Biochemist: How does a nanobody grip a largely helical surface where greasy side chains lie among acids and amides? The target is a tail assembly chaperone from Lactiplantibacillus plantarum.

Target sequence: MENLMIDGTTCTPKLNYAFANQVKKELSEKGRDGFDVLVDGLLDEDPDQIVNAYYYALAYFKRSQPSRDKVVEALEDTIFADDDKTNAAYSDIMQSLHADNFLARKLTSFVKGYNKIMDIMQKK

Starting nanobody: QVQLQESGGGLVQPGGSLRLSCAASGSSVLRSNMGWYRQPPGKQREWVATILFDFLIAYADSVKGRFAISRDNAKNTVYLQMNDLKPEDTAVYYCNAKKRGRNSWGQGTQVTVSS

Folding the sequences together gives this model.
């Protein structure tokens, strides 16, 4: 994942416990864990999930966490300014999730659950 | 839409190896959820392996350590390397692509493991 420049500060994305906790708290839906919502959106190439990945990767800043709007502005100047960079960001974020041992296991569980749901729909 | 074509099936002795190929055409599936499924004689179709992007890989317990899924993005093709084949691996093998709530399936390739 790329560093963001926000208000003169270089912000380094970190996919740590603060990331995982804020994703769970803010992205969870009825019956769906927030991590699954994030990954499903990245697979569907939803740019809102690029924003969410970068925003929650700054959760370790705590009270000093840049706002979601500030993250959008930084991404509009960088990743979203280039179609090739936007398209690469989905894979880049997924690789970064996979590089962490804990999040890699959550990705494996997601894939198995997703395939199970899709196979049930196919039977109809 | 995407069209999938499997190849590489055949008759092999127990302990032997085969490499299945799944060529995709009509659209890019290079970073999609790609998988292999199989249907043994008289049984329901079962999941075998999945590759998502180029790195997120999962296997059914029955094939783990013996089968390897991979992809070649330049060829828009997914592979299943099957090693140490057993009679219970006998099935029609299907390639699958899952994207945005849609499943695409190939026509299948027969694998027969027999002494």
């Amino acid at each position: 994942m790329e560093n963001l420049m926000i208000d003169g500060t270089t912000c380094t994305p970190k996919l740590n416990y603060a990331f995982a906790n804020q994703v769970k708290k803010e992205l969870s839906e009825k019956g769906r864990d927030g991590f699954d919502v994030l990954v499903d959106g990245l697979l569907d190439e939803d740019p809102d999930q690029i924003v969410n990945a970068y925003y929650y990767a700054l959760a370790y800043f705590k009270r000093s966490q840049p706002s979601r709007d500030k993250v959008v502005e930084a991404l509009e100047d960088t990743i979203f300014a280039d179609d090739d960079k936007t398209n690469a960001a989905y894979s880049d974020i997924m690789q970064s999730l996979h590089a962490d041992n804990f999040l890699a296991r959550k990705l494996t569980s997601f894939v198995k659950g997703y395939n199970k749901i899709m196979d049930i729909m196919q039977k109809k | 839409q995407v069209q999938l074509q499997e190849s590489g099936g055949g008759l092999v002795q127990p302990g032997g190896s085969l490499r299945l190929s799944c060529a995709a055409s009509g659209s890019s599936v290079l970073r999609s959820n790609m998988g292999w499924y199989r249907q043994p004689p008289g049984k329901q179709r079962e999941w075998v392996a999945t590759i998502l992007f180029d790195f997120l890989i999962a296997y059914a317990d029955s094939v783990k350590g013996r089968f390897a899924i991979s992809r070649d993005n330049a060829k828009n093709t997914v592979y299943l390397q099957m090693n140490d084949l057993k009679p219970e691996d006998t099935a029609v093998y299907y390639c699958n692509a899952k994207k945005r709530g849609r499943n695409s399936w190939g026509q299948g390739t027969q694998v027969t493991v027999s002494s």

Structural biologist: It has to bury hydrocarbon without stranding polar groups. All structures and outcomes here are computed predictions, not measurements. Numbering is sequential along each chain, and mutations are always the nanobody's.

Biochemist: Is the L52P, K98I, K99R mutant an upgrade or a downgrade?

Structural biologist: Neither; a predicted sideways move, so the start remains the current lead. In CDR2, proline loses target L43. In CDR3, I98 gives up a salt bridge to target D119 while R99 gains one to E45, so losses and gains may cancel.

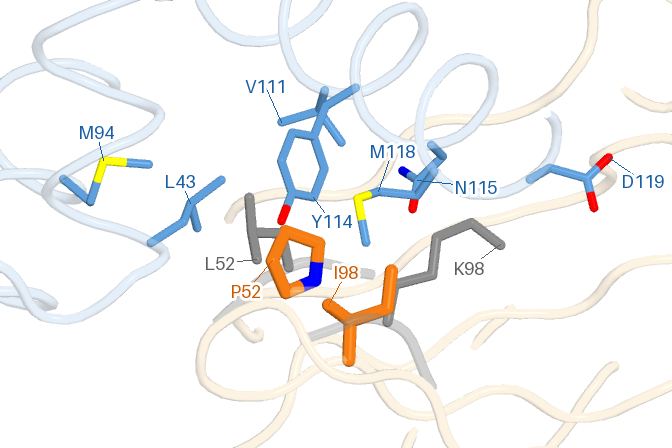
K98I and L52P near target L43, V111, Y114 and D119, with old side chains gray, new ones orange and target residues blue. These views use one predicted model apiece and draw its polar contacts as dashes; some don't hold up in repeat predictions, and the text doesn't count them.

Biochemist: Does the R31F, A58S, K98H mutant hold on more tightly?

Structural biologist: Yes, far more tightly in the prediction, and it becomes the current lead. The nanobody shifts: F31 in CDR1 lies against target E45, the new S58 hydroxyl hydrogen-bonds to target N115, and histidine keeps the lysine's contact with M118 but not its salt bridge. No single mutation can take the credit.

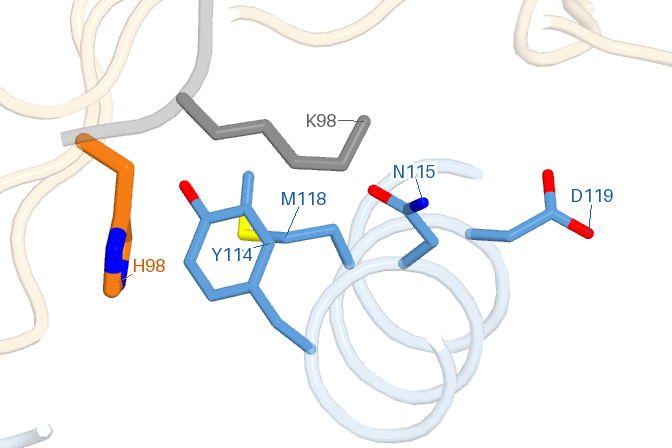
K98H near target Y114, N115, M118 and D119.

Biochemist: Would S58R, H98F and N103F be worth keeping?

Structural biologist: No, predicted binding declines sharply. Both CDR3 phenylalanines add packing around target M118 and M121, but arginine forfeits the serine's hydrogen bond to N115, which may matter more.

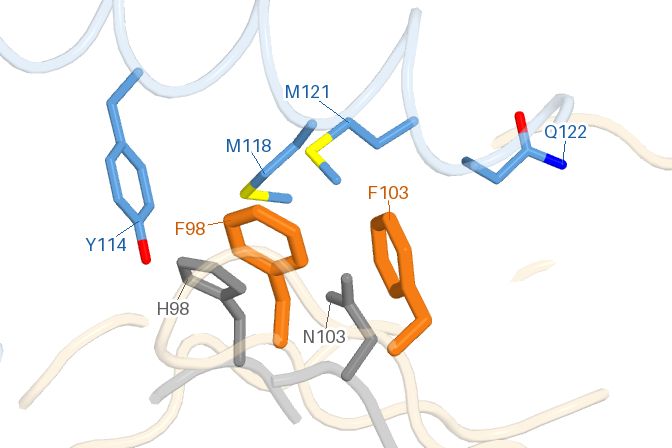
H98F and N103F near target Y114, M118, M121 and Q122.

Biochemist: True or false: the L52I, R102Q mutant binds less tightly than the current lead.

Structural biologist: False; it is predicted to bind more tightly and takes over. Isoleucine only grazes target L43 and Y114, where leucine packed, and position 102 has no lasting contact either way. These contacts don't explain the gain.

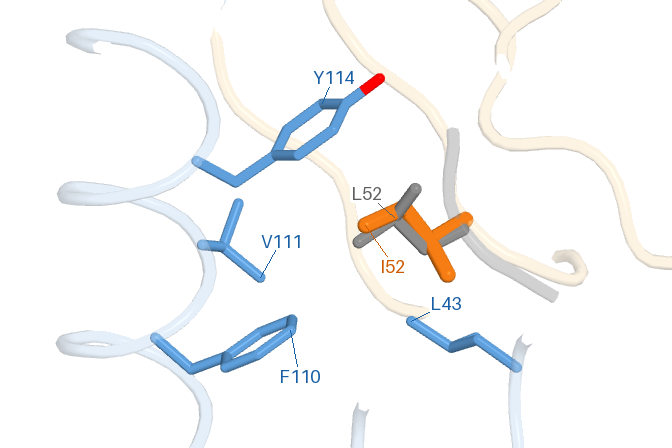
L52I near target L43, V111 and Y114.

Biochemist: Claim: F53L makes a better binder. Agree or disagree?

Structural biologist: Agree, modelled binding improves, and F53L joins the current lead. This CDR2 leucine keeps target L43 and M94 while letting go of polar S91. An aliphatic side chain may fit that greasy patch better than a ring.

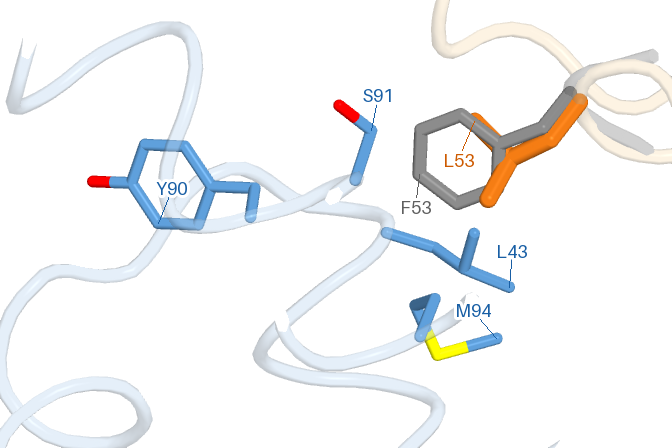
F53L near target L43, S91 and M94.

Biochemist: Is S28N with V29I an upgrade or a downgrade?

Structural biologist: Neither, by prediction, so the current lead stands. These CDR1 positions make no consistent target contact before or after.

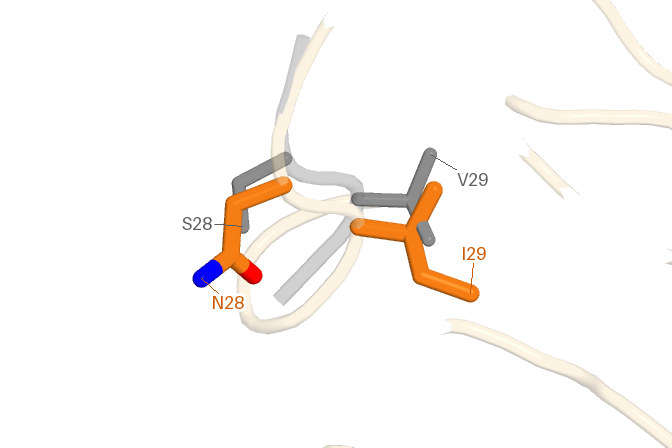
S28N and V29I, with no target residue close enough to draw.

Biochemist: Does the F31S, T50S, N96I mutant grip more tightly?

Structural biologist: Seemingly not; its predicted grip loosens greatly. S31 loses the ring's packing against target E45 and Y90, and S50 keeps the bond to target N115 but loses Y114. Added packing from I96 against target M118 apparently cannot compensate.

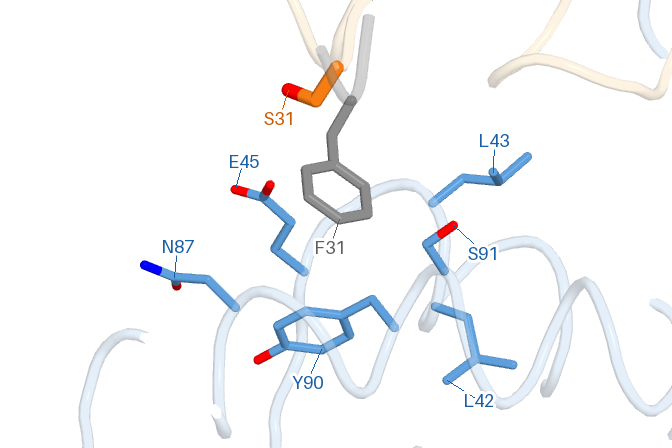
F31S near target E45 and Y90.

Biochemist: If N33I and H98K were adopted, would they be worth keeping?

Structural biologist: Not especially; computed binding barely changes. I33 in CDR1 adds target L43 and F110 to its Y114 contact, while K98 loses target M118, perhaps an even trade.

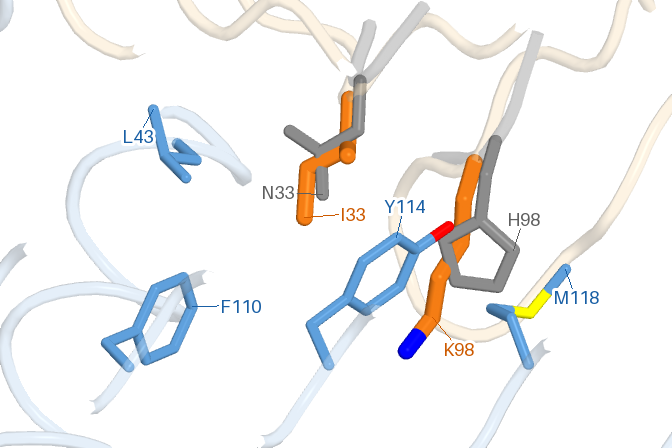
N33I and H98K near target L43, F110, Y114 and M118.

Biochemist: True or false: L56T weakens binding.

Structural biologist: True, and the predicted loss is large. This CDR2 leucine rests against target L107 and V111, which shorter, polar threonine probably covers poorly. The mutant cannot be placed reliably, so its contacts are unknown.

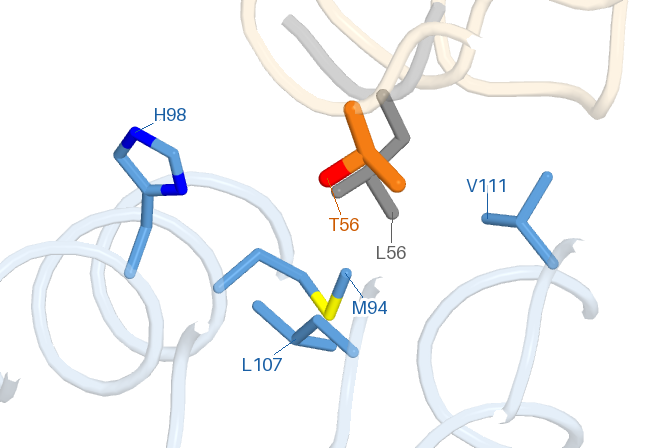
L56T near target M94, L107 and V111.

Biochemist: Claim: the K99H, R100K, Q102R mutant beats the current lead. Agree?

Structural biologist: Disagree; they are predicted to be about equal. H99 replaces a salt bridge to target E45 with a hydrogen bond, K100 stays against target D44, and R102 finds no stable partner. The acidic patch seems adequately served either way.

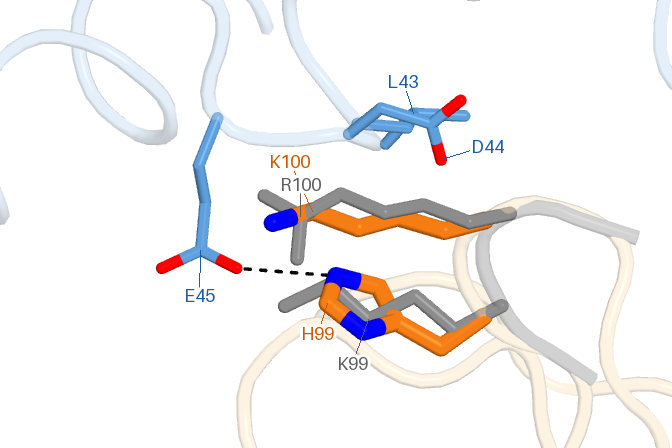
K99H and R100K near target D44 and E45.

Biochemist: S58R with R100Q: upgrade or downgrade?

Structural biologist: A large predicted downgrade. The old side chains hydrogen-bond to target N115 and the D44 backbone; no trustworthy arrangement emerges for the new ones. S58R is suspect, having now appeared in two steep declines, but never alone.

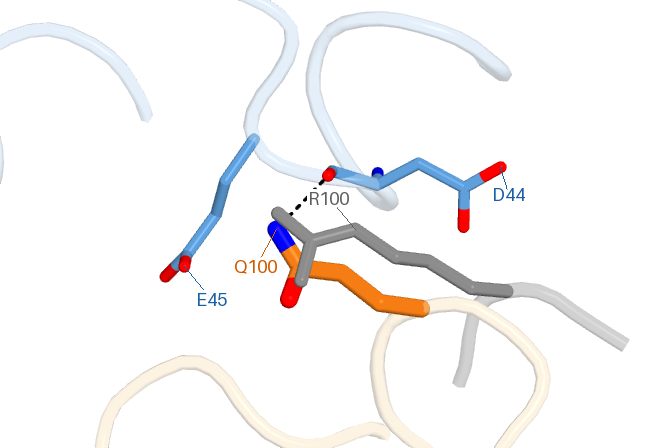
R100Q near target D44 and E45.

Biochemist: Does the F31L, L53G, Q102R mutant hold on more tightly?

Structural biologist: Seemingly not; its modelled grip loosens. L31 retains target E45 and Y90, and R102 stays uninvolved. Glycine has no side chain to cover target L43 and M94, the likeliest cause.

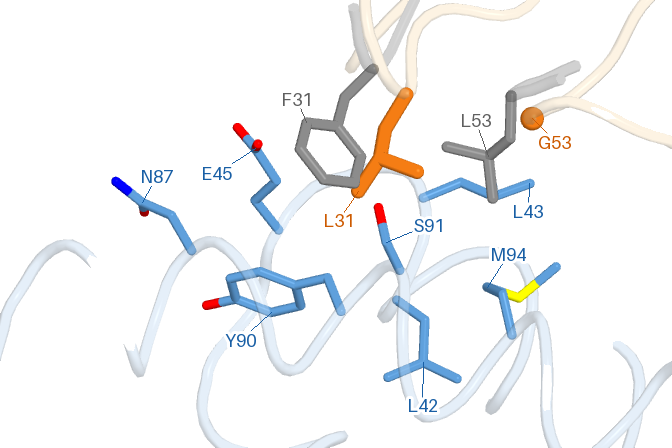
F31L and L53G near target L43, E45, Y90 and M94.

Biochemist: Would R100Y be worth adopting?

Structural biologist: Not especially; expected binding hardly moves. Tyrosine still lies against target D44 and hydrogen-bonds to it through its own backbone, suggesting that positive charge is dispensable here.

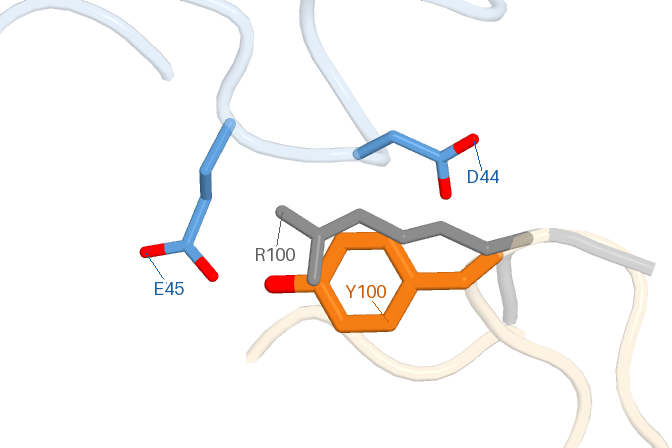
R100Y near target D44 and E45.

Biochemist: True or false: the S58K, K99F mutant binds less tightly.

Structural biologist: True, far less in the prediction, with no dependable structure to inspect. It removes both the hydroxyl that bonds to target N115 and the charge that pairs with E45; either loss could be responsible.

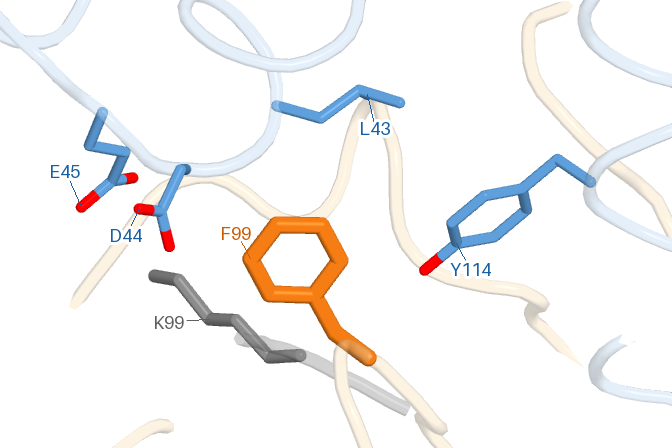
K99F near target D44 and E45.

Biochemist: Claim: L53A with K99I improves binding. Agree or disagree?

Structural biologist: Disagree; predicted binding is much worse, and the mutant's placement is uncertain. Alanine probably falls short of target L43 and M94, and isoleucine cannot form the lysine's salt bridge with E45.

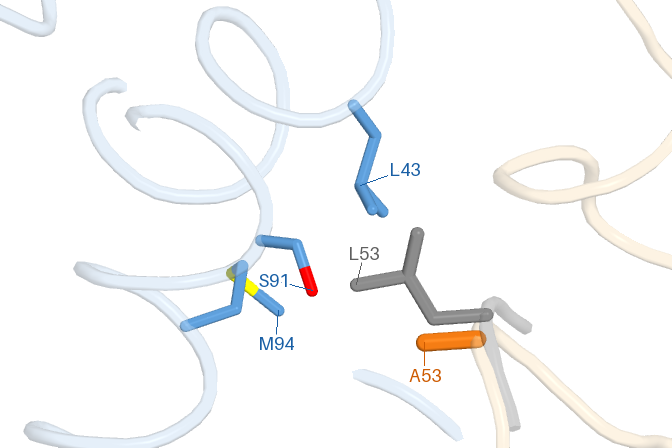
L53A near target L43, S91 and M94.

Biochemist: Is I52V an upgrade or a downgrade?

Structural biologist: A predicted downgrade. Both side chains touch target L43, but valine is one carbon smaller, and the nanobody's R100 loses its hydrogen bond to the target's D44 backbone. A subtle change in seating is possible, though the cause is unclear.

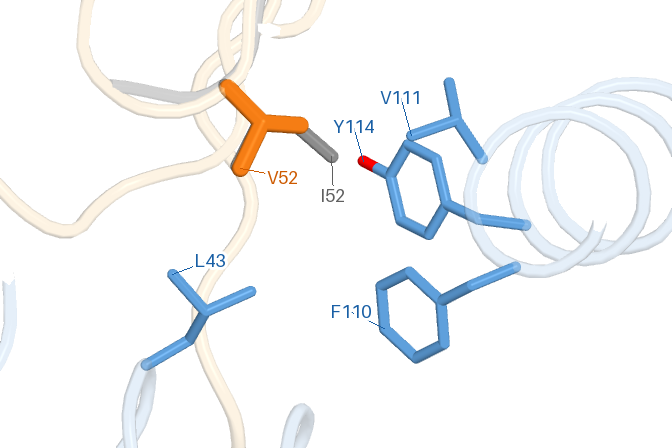
I52V near target L43, V111 and Y114.

Biochemist: Does R100K alone tighten the grip?

Structural biologist: Seemingly not; the computed grip stays similar. Lysine keeps the packing against target D44 without arginine's hydrogen bond, so that bond appears to matter little by itself.

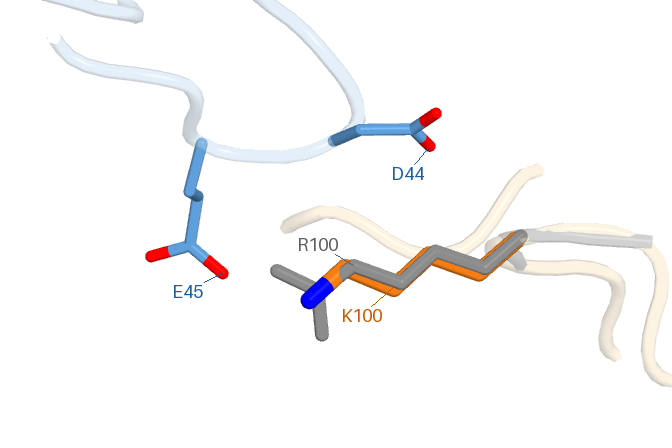
R100K near target D44 and E45.

Biochemist: Would N33S, S58K and R100E be worth keeping?

Structural biologist: No, predicted binding falls steeply, leaving the new contacts unresolved. The replaced residues meet target Y114, N115 and D44, respectively. Glutamate may be repelled by the target's acids, but the smaller residue at 33 or the long lysine at 58 could also contribute.

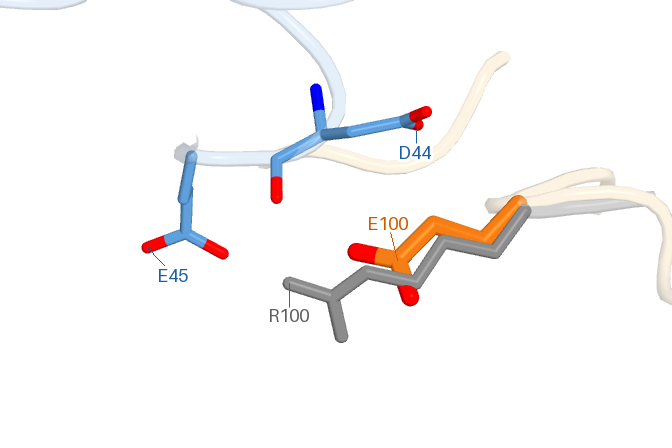
R100E near target D44 and E45, with the mutant laid onto the earlier design's pose.

Biochemist: Which design comes out best overall?

Structural biologist: The one carrying R31F, L52I, F53L, A58S, K98H and R102Q. It is predicted to bind far better than the start, with a confidently modelled interface.

Final sequence: QVQLQESGGGLVQPGGSLRLSCAASGSSVLFSNMGWYRQPPGKQREWVATIILDFLISYADSVKGRFAISRDNAKNTVYLQMNDLKPEDTAVYYCNAHKRGQNSWGQGTQVTVSS

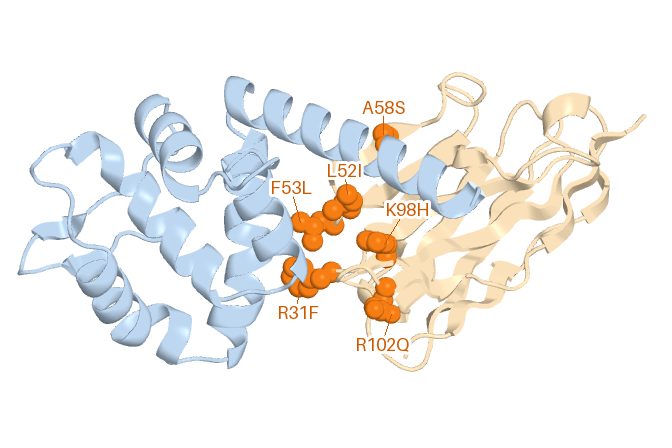
The final complex, with the target pale blue, the nanobody pale orange and side chains that differ from the start as orange spheres.

Biochemist: So what does this target want from a binder?

Structural biologist: The predictions favor a hydrophobic CDR2: isoleucine at 52 and leucine at 53 around target L43 and M94, and leucine at 56 against target L107 and V111. Single mutations support each. The nanobody's F55, never varied, covers target M94, Q95 and H98, while its framework residues Y37, R45 and W105 meet target Q122.

Combined mutations suggest, less firmly, a sizeable hydrophobe at 31 beside target Y90, a small hydrogen-bonding residue at 58 for target N115, and a cation or hydrogen-bond donor at 99 for target E45. The nanobody's H98 lies against target Y114 and M118, and its position 100 accepts arginine, lysine or tyrosine.

They disfavor valine at 52 and threonine at 56 and, with the blame shared, tiny residues at 31 or 53, long cations at 58, hydrophobes at 99 and an acid at 100.